The target is a class IV aminotransferase from an unclassified Nocardioides.

Target sequence: MVALAHARRRGADEAVFSDVAGHLCEGTSTNVFYVVGGELRTPTLASGCLPGVTRRLLLDWFGGTEVDEPLAVAAAADEVILVSTTRDVQGVHRWDDRELPAPGPVTRRAMDVWRQREPELLTTPTM

Starting minibinder sequence: RNRKKLLIIMREDDLGDKRPRYLVTPYDKSITDDEVIEAIRNMFLGRAKVTKLDDGDFIAEVV

Folding the sequences together gives this model.
Amino acid sequence: MVALAHARRRGADEAVFSDVAGHLCEGTSTNVFYVVGGELRTPTLASGCLPGVTRRLLLDWFGGTEVDEPLAVAAAADEVILVSTTRDVQGVHRWDDRELPAPGPVTRRAMDVWRQREPELLTTPTM
Amino acid sequence: RNRKKLLIIMREDDLGDKRPRYLVTPYDKSITDDEVIEAIRNMFLGRAKVTKLDDGDFIAEVV
């Protein structure tokens, strides 16, 4: 949480990581998804983002496109979503000076899928 | 896994300027100043003015 504490000392609530190519990578303790034209996108594992379990499950259960894009593409996105084991699927309400729907329609659908399927993680399949 | 990352804080309150600004912190000491500047330029599709601060952070001002 050192990166989050650093951001809070500078007056920010959230921060993201970019790789050295300038592409969006991940949040401070989260994977990042974003929506462009109704399409859910997230950085590939080649970006160096952590291979989060919640990220993988969301891709498996809901879908989305793995793509590495400059940060500016995500900054212009219609919705931004943080995912982790502790936050599940969490919409971002502000990026820069832009107010974003949190949740927007795609985020809301992803939250619904997560809520419906999450109990499966607490049971071991039999037979 | 490549752990060379840049921490990006969206909107820096202390600057008082209305133009979009990002505070960028190199999160690995092996990342050179030139690498940070190039990453920021790629980050914003060549549309950022980059200024290095005294504390080793960078400001990206998107035009």

Every structure and outcome here is a computed prediction, and none rests on a binding measurement.

What does A39Q do to the starting design, where the binder's helix residue Ala39 rests against target Val20?

Prediction: The edit is predicted to be very harmful, and the starting design remains the current lead. The variant has no reliable placement on the target. Glutamine may be too long and polar for this close hydrophobic contact.

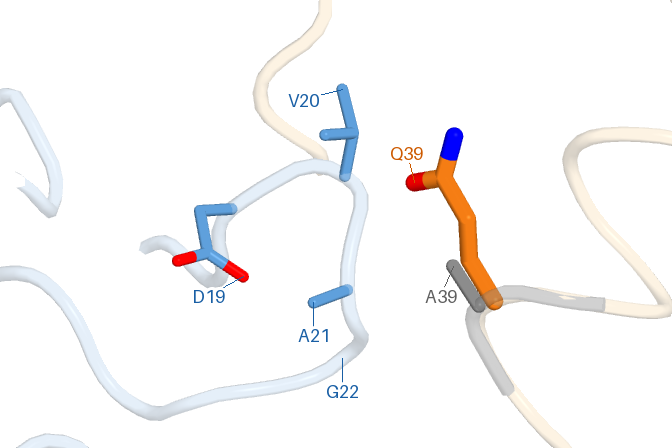
A39Q beside target Asp19 to Gly22, with the old side chain gray, the new one orange and target residues blue. Dashes in these pictures mark polar contacts in a single prediction; the description keeps to bonds found in a majority of the models.

Binder Met43, in the same helix, touches target Gly22 and Leu71 and makes a backbone hydrogen bond with Ala72. How does M43F fare?

Prediction: A large loss is expected, with no trustworthy model of the complex, so methionine stays. A rigid ring probably cannot follow the surface as a flexible chain can.

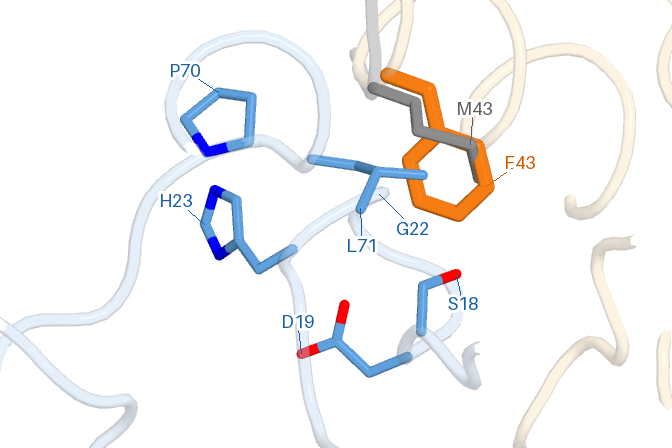
M43F near target Gly22, Pro70 and Leu71.

What follows from L7I, in the binder's first strand, where Leu7 lies against target Ala3, Ala15 and Phe17?

Prediction: This variant is predicted to be harmless but no improvement, and it is not kept. Isoleucine retains target Ala3 and Phe17 but loses Ala15, while binder Lys5 gains packing against target Gly48. A hydrophobic side chain of the same size seems to serve equally well.

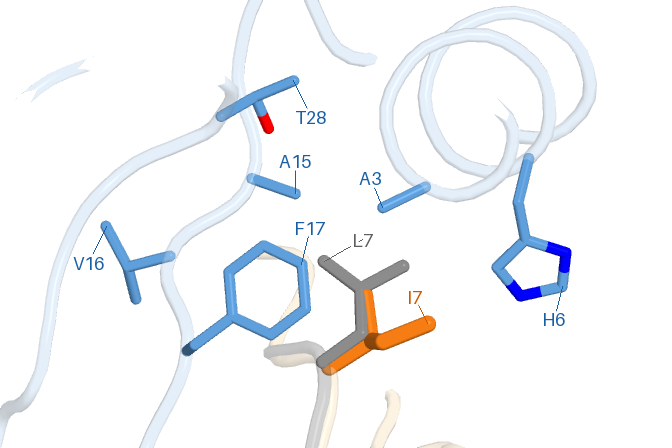
L7I among target Ala3, Ala15 and Phe17.

Binder Leu7 meets that same patch, Leu23 in the second strand touches target Arg10, and Glu35 in the helix grazes target Val20. What happens with L7V, L23Y and E35W together?

Prediction: The combination is predicted to be harmful and is set aside. Valine loses target Ala15, tyrosine keeps Arg10 and tryptophan settles against Val20. Binder Asp57 also gains a hydrogen bond to target His6. The loss cannot be assigned to any one edit.

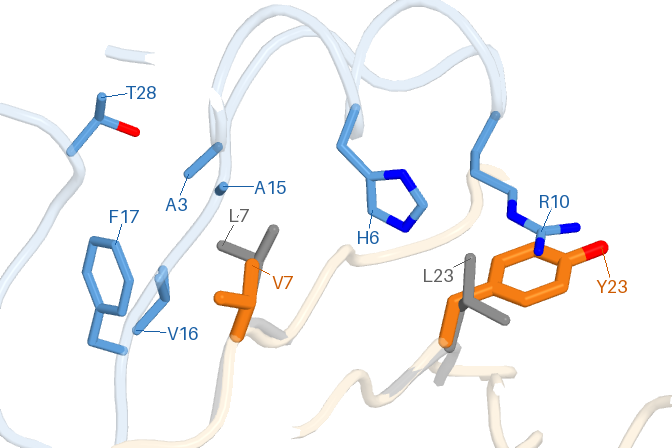
L7V and L23Y with target Ala3, Arg10, Ala15 and Phe17.

How does the design respond to I9T, given that Ile9 in the binder's first strand contacts target Ala7 and Arg10?

Prediction: The edit is predicted to be helpful, and this variant becomes the current lead. Threonine only brushes target Ala15, but the binder shifts, and its Met10 trades target Trp95 for Asp96. A smaller, more polar side chain that still suits a strand may let the binder settle differently.

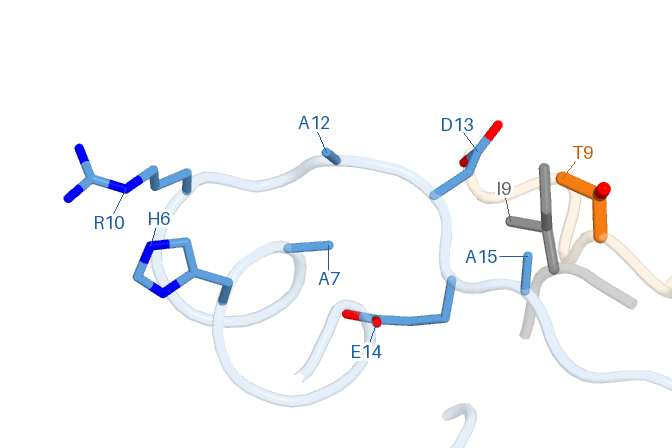
I9T near target Ala7, Arg10 and Ala15.

What comes of M43K, which puts a charge where the binder's methionine meets target Gly22 and Leu71?

Prediction: The modelled effect is severely harmful, leaving no dependable binding position, and the current lead stands. Lysine is flexible like methionine, but its charge is probably costly to bury beside a leucine. Together with the phenylalanine result, this suggests that both shape and hydrophobicity matter here.

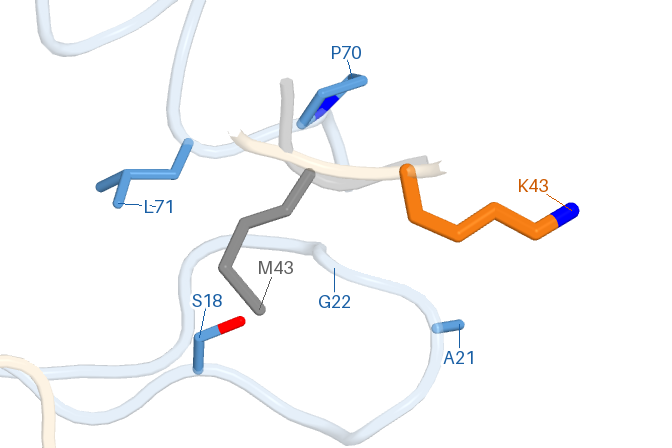
M43K near target Gly22, Pro70 and Leu71.

Pro20, in the binder's second strand, has no lasting contact with the target. What does P20Y bring?

Prediction: A helpful effect is predicted, and the edit joins I9T in the current lead. Tyrosine forms a hydrogen bond with target Asp97, probably because its long side chain can offer a hydroxyl where proline has no donor. Removing proline may also suit the strand.

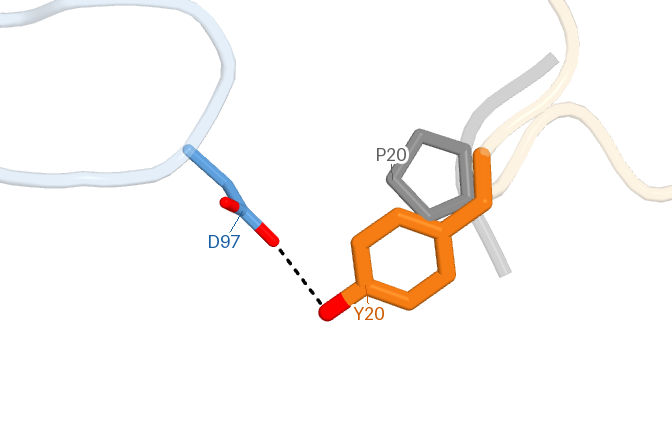
P20Y with target Asp97.

In the current lead, binder Leu7 leans on target Phe17 alone. What is the effect of L7F?

Prediction: The variant is predicted to be harmful, so leucine stays. The ring reaches target Ala15 and Thr28 as well as Phe17, but the wider contact does not pay. The site may accommodate a medium aliphatic side chain more comfortably than an aromatic one.

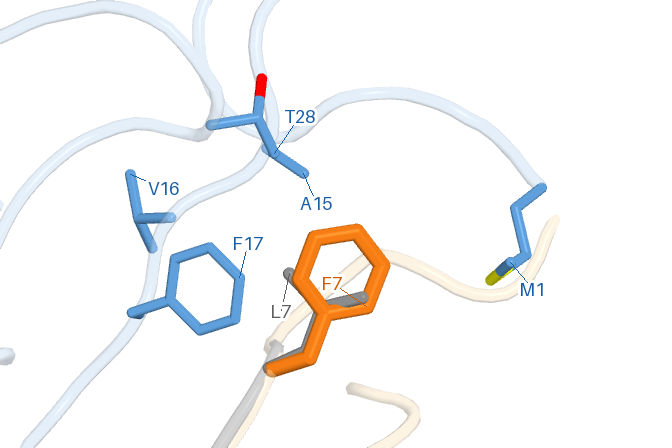
L7F among target Ala15, Phe17 and Thr28.

In the binder's loops, Lys4 skims target Asp19 and Val20, and Glu12 touches target Val2, while Asp57 in the fourth strand now has no steady partner. How do K4R, E12P and D57N fare together?

Prediction: The set is predicted to be helpful, and all three edits enter the current lead. Each position keeps its previous contacts or lack of them, so contacts do not explain the gain. Proline might stiffen the loop, or removing two negative charges might suit the acidic target, but no edit can be credited alone.

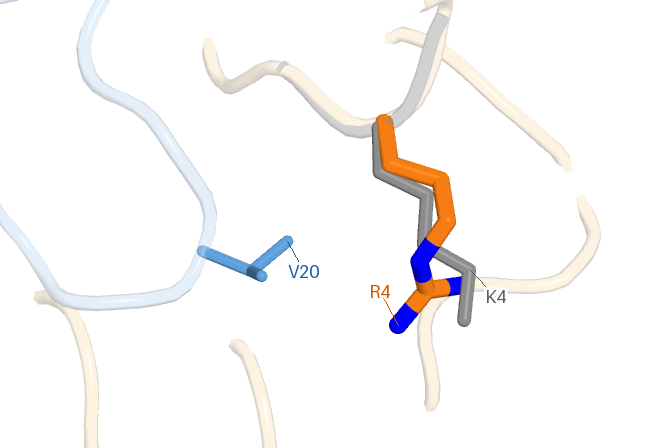
K4R beside target Val20.

Binder Arg4 lightly touches target Asp19 and Val20, while Leu7 and the loop residue Tyr27 both meet target Phe17. What do R4A, L7M and Y27L do in combination?

Prediction: They are predicted to be very harmful, and none is kept. Alanine makes only glancing contacts, methionine adds target Ala15, and both methionine and leucine still reach Phe17. The binder shifts, however, and its Asn2, Ile8 and Thr9 lose target Gly48, Leu4 and Met1 respectively. Which edit drives this is unclear.

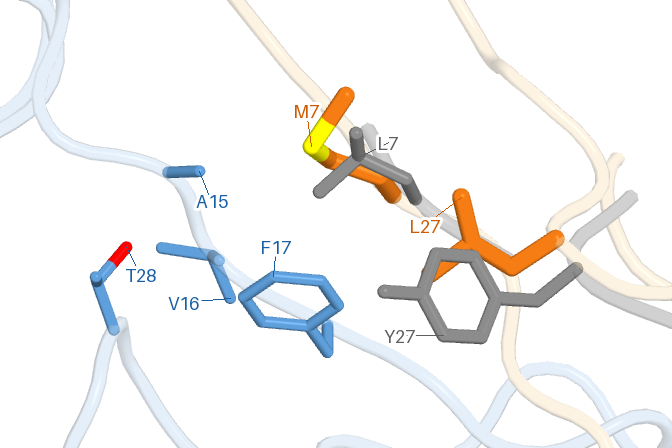
L7M and Y27L around target Phe17.

What about L7G, T9P and Y20K, where binder Leu7 contacts target Phe17, Thr9 contacts Met1, and Tyr20 lies on Asp96 and Asp97, hydrogen bonding to the latter?

Prediction: The computed result is strongly harmful, leaving the current lead unchanged. Lysine forms salt bridges with both aspartates, but glycine and proline hardly meet the target. The binder moves, and its Met10 loses a backbone hydrogen bond with target Val2. Glycine and proline both tend to destabilize strands, a plausible cause that this combination cannot isolate.

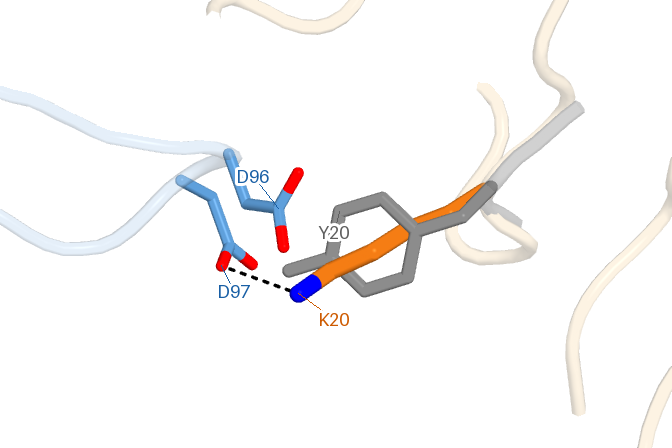
Y20K with target Asp96 and Asp97.

Asn42, in the binder's helix, hydrogen bonds to the backbone of target Ala21. How does N42L compare?

Prediction: It is predicted to be harmful, and asparagine is retained. Leucine touches target Ala21 but cannot supply the hydrogen bond, which probably helps position the helix. Farther away, the binder loses its contacts with target Leu4 and its backbone bond to Val2.

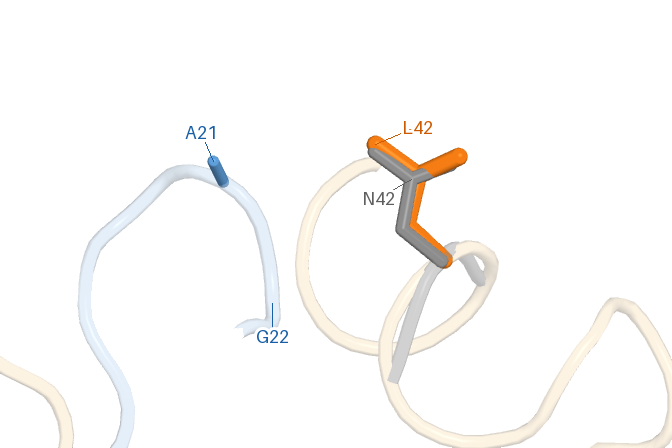
N42L beside target Ala21 and Gly22.

What happens when A39F replaces the binder's small alanine against target Val20 with a hydrophobic ring?

Prediction: The edit is expected to be highly harmful and is dropped. Phenylalanine spreads over target Ser18, Val20 and Gly22, but the binder shifts and its Ile8 loses target Leu4 and Leu71. Since polar glutamine also fares badly, size is the likely problem.

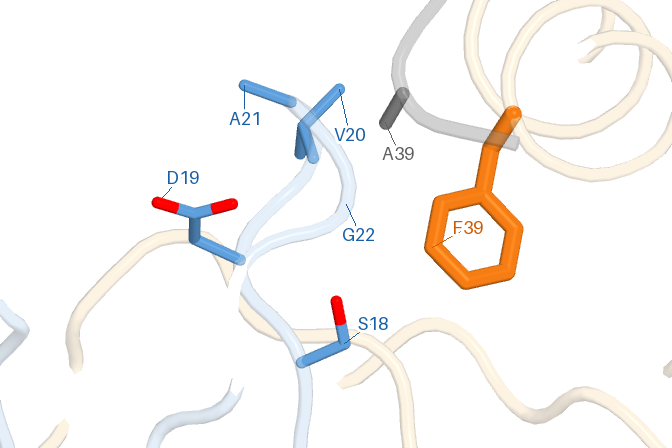
A39F against target Ser18, Val20 and Gly22.

Ile31, in a binder loop, also rests on target Val20. What does its isomer do in I31L?

Prediction: A very harmful effect is predicted, so isoleucine remains. Leucine still touches target Val20, and at target Gly48 a contact from binder Asn2 gives way to a hydrogen bond from Lys5. These small changes do not explain so large a loss, though isoleucine's branching may matter to the binder's own packing.

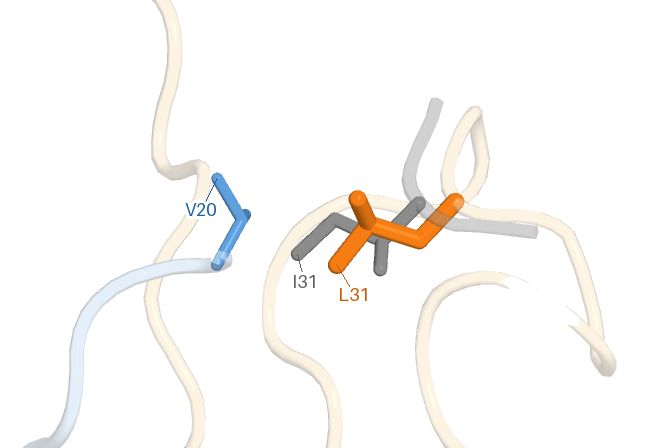
I31L beside target Val20.

Binder Glu35 sits in the helix, just within reach of target Val20. How does E35L turn out?

Prediction: This variant is predicted to be harmful and is not adopted. Leucine makes fuller contact with target Val20, but the binder loses its packing on Leu4 and its backbone bond to Val2. Tighter packing here may come at the expense of fit elsewhere.

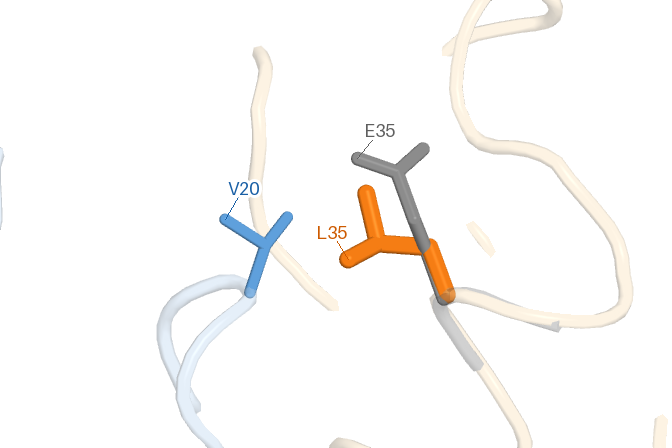
E35L beside target Val20.

What does L45E do to the binder loop where Leu45 covers target Pro70 and Ala72?

Prediction: The predicted effect is harmful, and leucine stays. Glutamate keeps target Pro70 but loses Ala72, and more distant contacts with Leu4 and Gly48 disappear. A carboxylate is probably a poor match for this nonpolar patch.

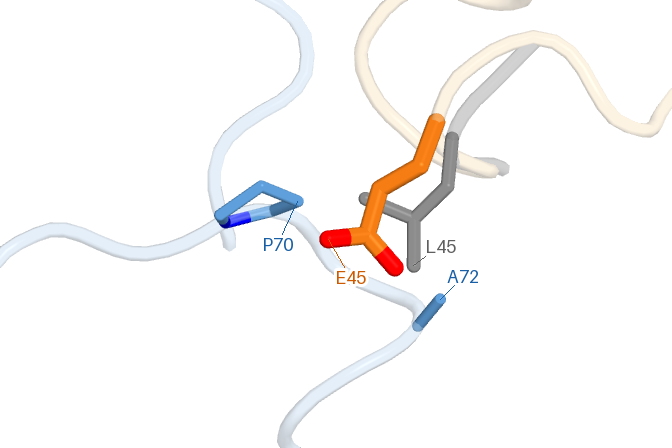
L45E with target Pro70 and Ala72.

Binder Tyr20 lies against target Asp96 and Asp97 and hydrogen bonds to Asp97. What results from Y20D?

Prediction: The edit is predicted to be harmful, so tyrosine is kept. Aspartate finds no stable partner, and the binder also loses contacts with target Met1, Val2 and Leu4. The new side chain is probably too short, and its charge is likely repelled by the target's aspartates.

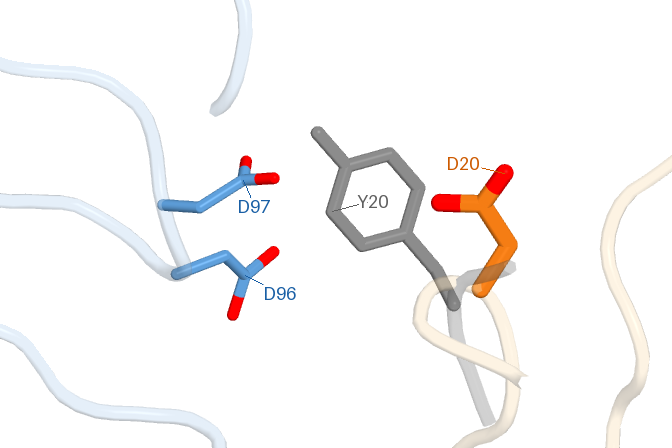
Y20D near target Asp96 and Asp97.

The best design overall carries K4R, I9T, E12P, P20Y and D57N. It is predicted to be far better than the start, with a confidently modelled interface.

Final sequence: RNRRKLLITMRPDDLGDKRYRYLVTPYDKSITDDEVIEAIRNMFLGRAKVTKLDDGNFIAEVV

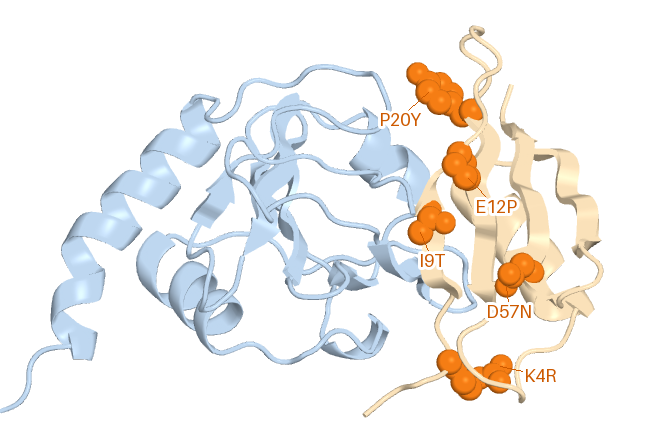
The final complex, with the target pale blue, the binder pale orange and the side chains that differ from the start as orange spheres.

The predictions favor a binder whose first strand pairs with the target's backbone, through Leu6 to target Ser18, Ile8 to Val16 and Met10 to Val2. Along that strand, they favor a medium aliphatic side chain at position 7 against target Phe17, and threonine over isoleucine at 9. Binder Lys5 adds a salt bridge to target Glu26, although no variant tests it. At the target's acidic Asp96 and Asp97, tyrosine is preferred at binder position 20, with Tyr22 also hydrogen bonding to Asp96.

Around target Val20 and Ala21, the predictions favor isoleucine at binder position 31, a tiny side chain at 39 and a hydrogen-bonding asparagine at 42. From target Pro70 to Ala72, they favor hydrophobic cover from flexible Met43 and from Leu45, with the untested Phe44 between them. They disfavor bulk at binder position 39, an aromatic ring at 7 or 43, leucine at 31, 35 or 42, a positive charge at 43, and a negative one at 20 or 45.